# Antibody Fv variants against the Leishmania major Pescadillo BRCT domain

The target is the BRCT domain of the Pescadillo homolog from Leishmania major.

Target sequence: KVRELFRGLTFFISREVPAKHFALVINACGGRVATDYVPSNITHVVVDRPALPPGMKKHDQLEYVQPQYIFDCLNARLVLPVTGYRI

Starting Fv, numbered sequentially along each chain: VH: EVQLVESGGGLVQPGGSLRLSCAASGFTLSNYYMNWVRQAPGKGLEWVGEIDARQRDDTTHYAESVKGRFTISRDDSKNSLYLQMNSLKTEDTAVYYCARDTPGVYTESNDDFYTGPWGQGTTVTVSS VL: DIVMTQTPLSLSVTPGQPASISCKSSQSLLLFEEFSLLNWVLQKPGQSPQRLIYEASIRVSGVPDRFSGSGSGTDFTLKISRVEAEDVGVYYCMQDYEGYTFGQGTKLEIK

Here is the predicted structure of the unmutated complex.
């Protein structure tokens, strides 16, 4: 069900993203929300900017996505391809 | 064993000030949105305000009835939440509770979102 | 401000019989078209409040399954399938969509 949609995924939510509702939804869907930007502990980074925040080093193993990605995955009941949502 | 313990209540005159404390154990308080809720004698529960998790810049929000008079703050070194109450009125008389809300950060369990503890409360009496 | 309206404000129930409490919100509590941010809180006599139900229908760990919550958006119901003496207290619905707002409370007593 939707409660398992994000199972195994760990999101880091950038400071400019309104976090309370996104964190709640990610957790309610079985995902995890990271405390710190530690690339080895993260699968996805949610950023609401045209480019990565200053001081955030990009790592190839991570997916950097717009906040709309979370909503669209939930609406589709499916972890969508990140193409079209990438920063 | 997640616990919250409120303290600092007492008797104060109208116009006075009082600072309430909420000591957390079993979890890192600053990783969570935290709330103050109060209950006037013989009345229902009323929200006082919220402080965002530290990762979200400690922004605070208040009920209209206390805005400008009450201030929520946090001390990470003591794992404690505070409510500074100024310009107290008789209608502020209540038992005050702190309550844990949504994490702003990673948690080990989803139950942390939905089983947040309430403290036992601390009583504030404002009377002349 | 989100206003929460509970009915009834008082219930007197024979042990073993069901009880039902209604809660209405002045605004939708539906997050992302999926999650209703509505809670049921019980305050037993002389005790601090305790959360029973979150997200409209999910029981907090340790809450007996005779408690069930239902509803979505603006209309919500708490049901107790068989009331027991230990269920006495005041029940509040509470939204946590934007701050907290509580209903007036429903006092449940044993007849």
């Amino acid at each position: 069900k939707v409660r398992e949609l994000f199972r195994g995924l760990t999101f880091f939510i950038s400071r400019e993203v309104p976090a309370k509702h996104f964190a709640l939804v990610i957790n309610a869907c079985g995902g995890r929300v990271a405390t710190d930007y530690v690339p080895s502990n993260i699968t996805h980074v949610v950023v609401d900017r045209p480019a990565l925040p200053p001081g955030m080093k990009k790592h190839d193993q991570l997916e950097y996505v717009q906040p709309q990605y979370i909503f669209d995955c939930l609406n589709a009941r499916l972890v969508l391809p990140v193409t079209g949502y990438r920063i | 064993e997640v616990q919250l313990v409120e303290s600092g209540g007492g008797l104060v005159q109208p116009g006075g000030s009082l600072r309430l404390s909420c000591a957390a154990s079993g979890f890192t308080l600053s990783n969570y949105y935290m709330n103050w809720v109060r209950q006037a004698p013989g009345k229902g529960l009323e929200w006082v305000g919220e402080i965002d998790a530290r990762q979200r810049d400690d922004t605070t929000h208040y009920a209209e009835s206390v805005k400008g008079r009450f201030t929520i703050s946090r001390d990470d070194s003591k794992n404690s939440l505070y409510l500074q109450m100024n310009s107290l009125k008789t209608e502020d008389t209540a038992v005050y509770y702190c309550a844990r809300d949504t994490p702003g950060v990673y948690t080990e369990s989803n139950d942390d979102f939905y089983t947040g503890p309430w403290g036992q409360g601390t009583t504030v009496t404002v009377s002349s | 401000d989100i206003v929460m309206t509970q009915t009834p404000l008082s219930l007197s129930v024979t042990p073993g019989q069901p009880a039902s409490i209604s809660c209405k919100s002045s605004q939708s509590l539906l997050l992302f078209e999926e999650f209703s941010l509505l809670n049921w809180v019980l305050q037993k006599p002389g005790q601090s409040p305790q959360r029973l139900i979150y997200e409209a229908s999910i029981r907090v760990s340790g809450v007996p399954d005779r408690f069930s919550g239902s509803g979505s958006g603006t209309d919500f119901t708490l049901k107790i399938s068989r009331v027991e003496a230990e269920d006495v207290g005041v029940y509040y619905c509470m939204q946590d969509y934007e701050g907290y707002t509580f209903g007036q409370g429903t006092k449940l007593e044993i007849k």

All structures and binding effects here come from computation, not from measurement.

## Design 1: heavy-chain Y33R

With Y33R in CDR-H1, the Fv is expected to be a far weaker binder than the start, which remains the running best. Heavy-chain Tyr33 rests against target Lys20, whereas the arginine variant cannot be placed reliably. A positive charge beside that lysine probably repels it.

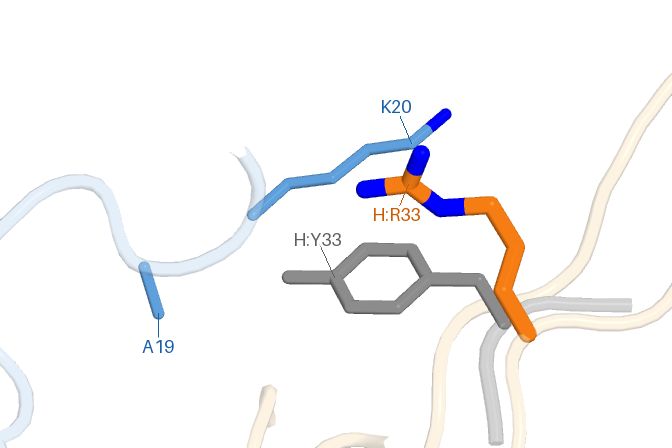
Heavy-chain Y33R laid onto the earlier pose, with the old side chain gray, the new one orange, and target Ala19 and Lys20 blue. Only one of the repeated predictions is pictured each time, with dashes for its possible hydrogen bonds; the text goes by what most predictions agree on, which may be fewer bonds.

## Design 2: light-chain F32R

F32R in CDR-L1 is predicted to destabilize the complex severely. Light-chain Phe32 sits among target Phe22, Val25, Phe71 and Leu74, and its replacement leaves no dependable binding mode. This hydrophobic patch likely cannot accommodate a charge.

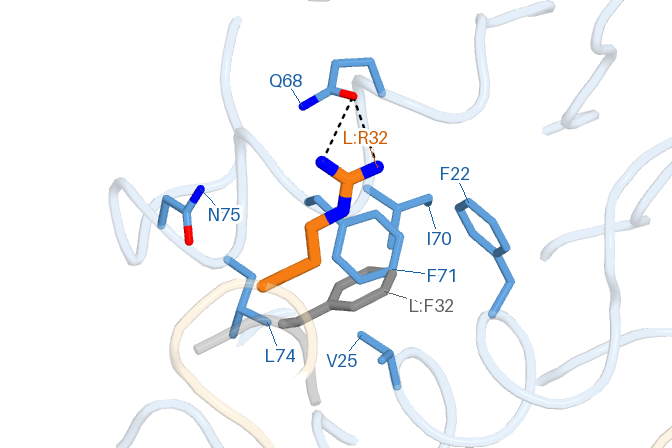
Light-chain F32R with target Phe22, Val25, Phe71 and Leu74.

## Design 3: heavy-chain T102R

The CDR-H3 mutation T102R is expected to hurt. Heavy-chain Thr102 only grazes target Lys20 and Leu24, so there is little contact to lose. The variant's placement is uncertain, but added bulk and positive charge near the lysine are plausible causes.

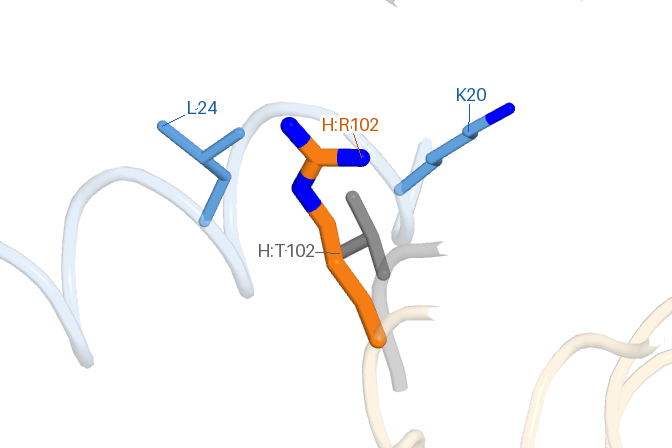
Heavy-chain T102R beside target Lys20 and Leu24.

## Design 4: heavy-chain Y33D

Y33D gives a much poorer predicted binder, with no trustworthy bound arrangement. An acid might seem suited to target Lys20, but heavy-chain Glu50 and Asp101 already form salt bridges with it. Since either charge fares badly here, the tyrosine ring lying against the lysine is probably what matters.

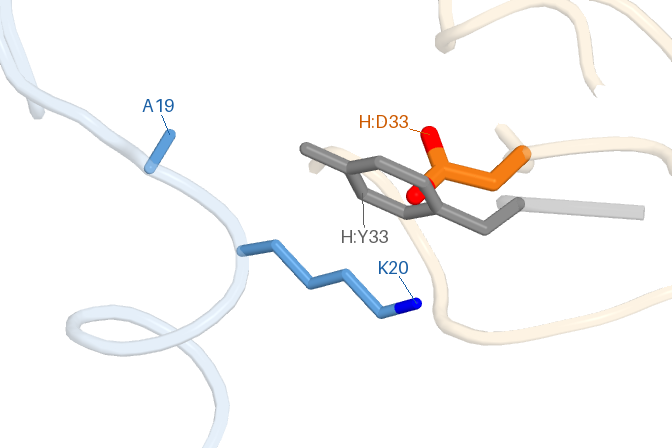
Heavy-chain Y33D near target Ala19 and Lys20.

## Design 5: heavy-chain N110S

N110S in CDR-H3 leaves predicted binding about the same, and the start is still the running best. Heavy-chain Asn110 touches target Asn27 and hydrogen-bonds to its backbone, while serine makes no lasting contact. Those interactions appear to contribute little in this version of the loop.

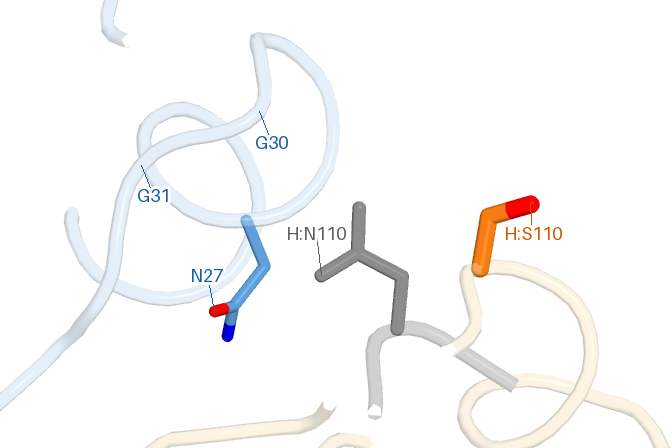
Heavy-chain N110S with target Asn27, Gly30 and Gly31.

## Design 6: heavy-chain D57E and light-chain E34Y

Together, D57E in CDR-H2 and E34Y in CDR-L1 are expected to help, and this design becomes the running best. Light-chain Glu34 contacts target Leu74 and forms a salt bridge with Arg77; tyrosine lies against both and reaches Val2, plausibly covering more nonpolar surface. Heavy-chain Glu57 loses the aspartate's salt bridge to target Arg15, while heavy-chain Glu50 gains packing against target Lys20. This comparison alone cannot separate the mutations.

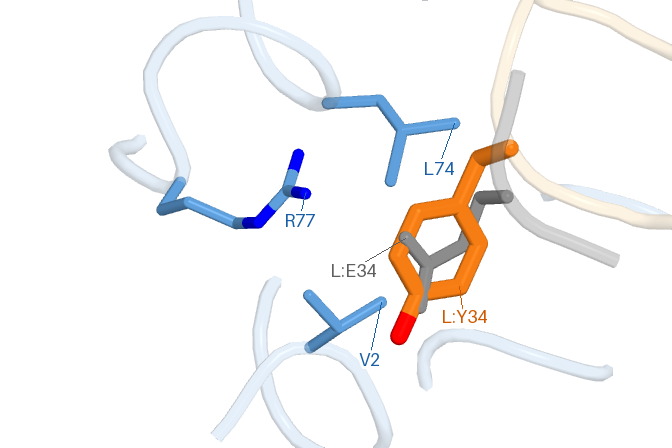
Light-chain E34Y among target Val2, Leu74 and Arg77.

## Design 7: light-chain L31M

L31M in CDR-L1 is expected to hurt badly. Light-chain Leu31 nestles against target His21 and Val25, but the methionine variant has no reliable pose. The site may need leucine's compact, branched shape, though the contacts do not explain so large an effect.

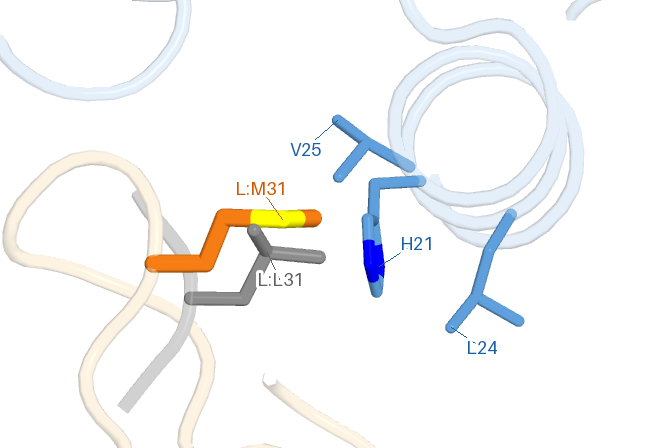
Light-chain L31M with target His21, Leu24 and Val25.

## Design 8: light-chain F35W

The design carrying F35W in CDR-L1 is a poorer predicted binder than the running best. Tryptophan meets the same target residues as phenylalanine: Val25, Ala28, Cys29 and Leu74. However, light-chain Glu55 loses its salt bridge to target Arg3, so the larger ring may disturb its surroundings without reaching anything new.

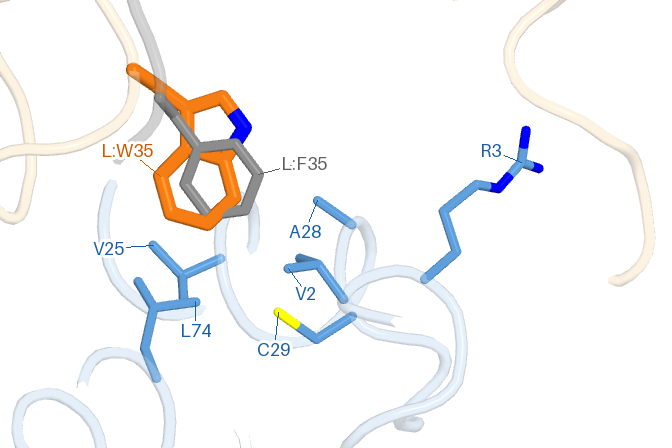
Light-chain F35W with target Arg3, Val25, Ala28, Cys29 and Leu74.

## Design 9: heavy-chain Y106V and S109P

Pairing Y106V with S109P in CDR-H3 is predicted to stabilize the complex, and both carry forward. Heavy-chain Val106 gives up tyrosine's hydrogen bond to target Arg32 but still touches it, keeps the backbone pairing with Val33, and adds packing against Asn27 and Val33. Heavy-chain Pro109 lies across target Gly30, Gly31 and Arg32, where serine has no persistent contact.

The closer fit apparently outweighs the loss of heavy-chain Pro103's backbone hydrogen bond to target Asn27 and light-chain Phe35's contact with target Cys29. Neither mutation can be credited alone.

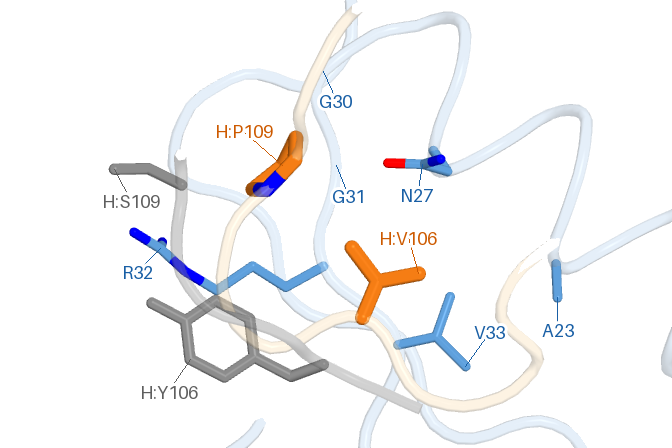
Heavy-chain Y106V and S109P with target Asn27 and Gly30 through Val33.

## Design 10: heavy-chain E57D

Returning to aspartate through E57D yields a better predicted binder and the new running best. Heavy-chain Asp57 regains the salt bridge to target Arg15 that glutamate fails to hold, probably because the shorter side chain positions the charge better. This also suggests that light-chain Tyr34 drives the gain in design 6.

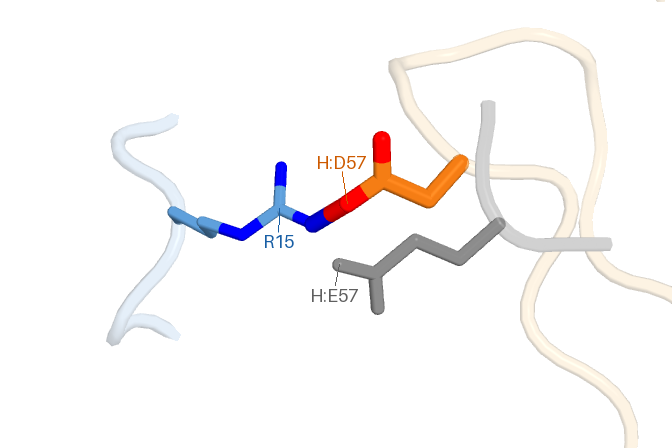
Heavy-chain E57D beside target Arg15.

## Design 11: light-chain L31Y

L31Y is predicted to destabilize the complex greatly. The tyrosine keeps contact with target His21, reaches Phe71 and hydrogen-bonds to the Pro18 backbone, but leaves Val25. Neighboring light-chain Phe32 also loses target Val25, Ile70 and Leu74. Fresh contacts elsewhere, with target Lys20, Leu24 and Asn75, do not compensate. The bulky ring likely shifts CDR-L1 on its hydrophobic patch.

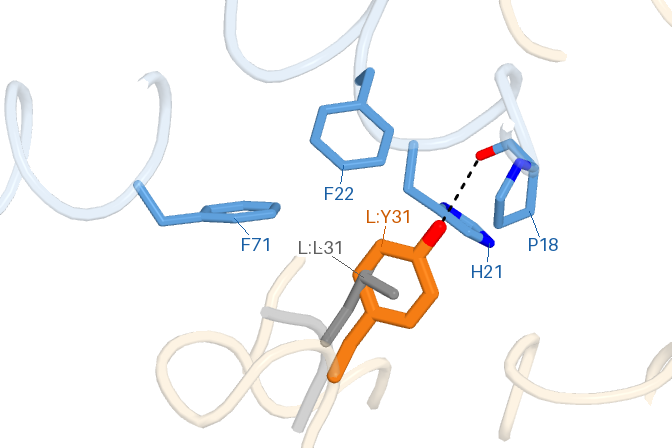
Light-chain L31Y, with the old binder laid onto the new pose, near target Pro18, His21, Phe22 and Phe71.

## Design 12: heavy-chain Y33F and V106T

An Fv with Y33F and V106T is expected to be a weaker binder. Heavy-chain Phe33 contacts target Ala19 and Lys20 but lacks the hydrogen bond that tyrosine makes to the Lys20 backbone in the running best. Heavy-chain Thr106 trades valine's packing against target Asn27 and Val33 for added hydrogen bonds.

Some contacts return, including the salt bridge to target Arg3, but heavy-chain Thr107 loses its backbone hydrogen bond to target Arg32, and heavy-chain Pro109 leaves target Gly30 and Gly31. The missing hydroxyl, a loosened CDR-H3 or both could be responsible.

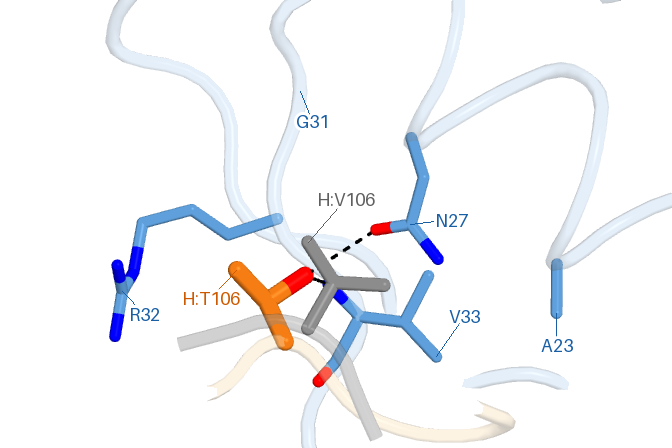
Heavy-chain V106T with target Asn27, Arg32 and Val33.

## Design 13: heavy-chain V106W and light-chain Y97N

Combining V106W with Y97N in CDR-L3 makes a far poorer predicted binder. Heavy-chain Trp106 reaches target Ala23 and Leu24 but leaves Arg32. Light-chain Asn97 replaces ring packing against target His21 with a side-chain hydrogen bond. The salt bridge to target Arg3 returns, yet target Lys20 loses its hydrogen bond from heavy-chain Tyr33 and its contact with heavy-chain Thr102. Crowding and lost aromatic packing are both plausible, and cannot be separated here.

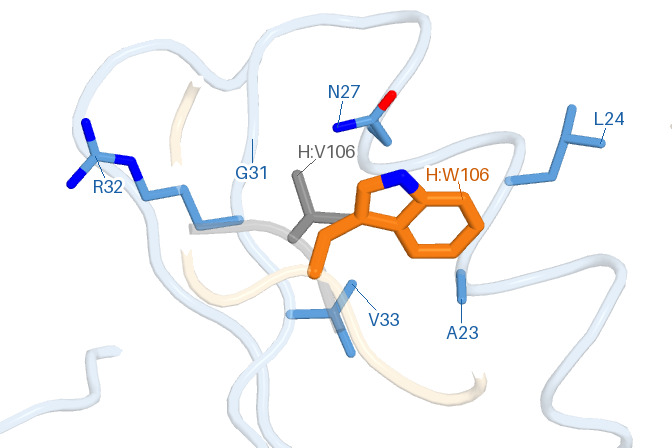
Heavy-chain V106W with target Ala23, Leu24, Asn27, Arg32 and Val33.

## Design 14: heavy-chain Y114R

Y114R in CDR-H3 is expected to help and joins the running best. Tyrosine and arginine alike only brush target Leu24, so direct contact does not explain the gain. Heavy-chain Asn110, however, gains hydrogen bonds to the backbones of target Arg3 and Asn27, suggesting an indirect effect on loop shape.

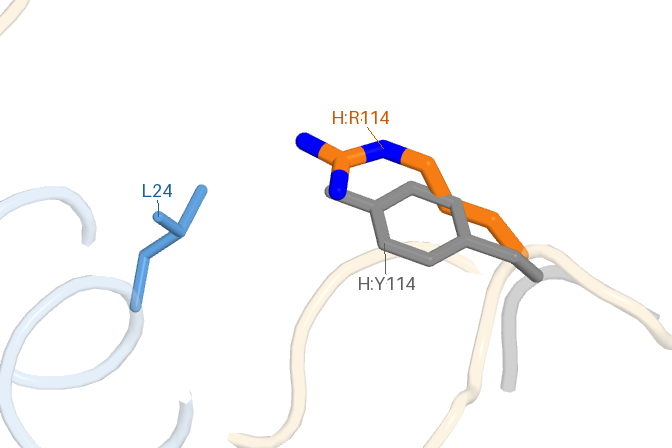
Heavy-chain Y114R near target Leu24.

## Design 15: light-chain E33L

Predicted binding is essentially unchanged by E33L in CDR-L1, which is not kept. Light-chain Glu33 leans on target Phe71, whereas leucine only skims Asn75. Elsewhere, heavy-chain Arg54 gains a hydrogen bond to target Thr35. A hydrophobic side chain seems to find little to bury here.

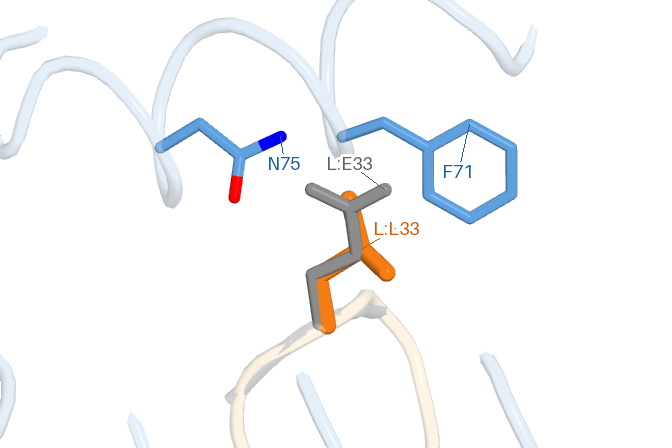
Light-chain E33L with target Phe71 and Asn75.

## Design 16: heavy-chain T102A

T102A is expected to make little difference, so the running best stands. Heavy-chain Thr102 now contacts target Lys20 and Leu24, and alanine retains only Lys20; heavy-chain Arg54 again bonds to target Thr35. Taken with design 3, this suggests that a small, uncharged residue suffices.

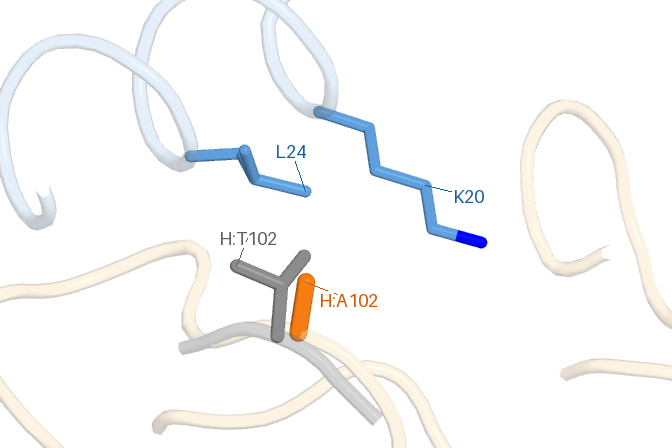
Heavy-chain T102A beside target Lys20 and Leu24.

## Heavy-chain Y106V, S109P and Y114R with light-chain E34Y

Design 14 is the best overall and is expected to be a far stronger binder than the start. It carries these four mutations, retains heavy-chain Asp57 and has a confidently modelled interface.

Final Fv: VH: EVQLVESGGGLVQPGGSLRLSCAASGFTLSNYYMNWVRQAPGKGLEWVGEIDARQRDDTTHYAESVKGRFTISRDDSKNSLYLQMNSLKTEDTAVYYCARDTPGVVTEPNDDFRTGPWGQGTTVTVSS VL: DIVMTQTPLSLSVTPGQPASISCKSSQSLLLFEYFSLLNWVLQKPGQSPQRLIYEASIRVSGVPDRFSGSGSGTDFTLKISRVEAEDVGVYYCMQDYEGYTFGQGTKLEIK

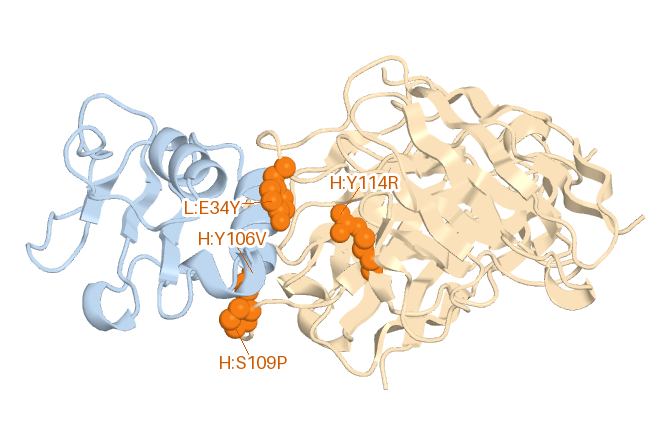
The whole final complex, with the target pale blue, the binder pale orange and side chains that differ from the start as orange spheres.

On the target's helical face, the predictions favor closely fitted hydrophobic side chains: light-chain Leu31, Phe32 and Phe35 around target Val25, and light-chain Tyr34 against target Leu74 and Arg77. Around target Lys20 they favor heavy-chain Tyr33, alongside salt bridges from heavy-chain Glu50 and Asp101, neither of which is varied here. Target Arg15 pairs better with aspartate than glutamate at heavy-chain position 57.

Along target Asn27 to Val33, the favored CDR-H3 combines compact heavy-chain Val106 and Pro109 with backbone hydrogen bonds, apparently aided by heavy-chain Arg114. Light-chain Tyr97 covers target His21, though its own contribution is not isolated.

The predictions argue against charge at heavy-chain position 33, arginine at heavy-chain 102 or light-chain 32, methionine or tyrosine at light-chain 31, and tryptophan at light-chain 35. They also disfavor adding hydrogen bonds at the expense of existing packing.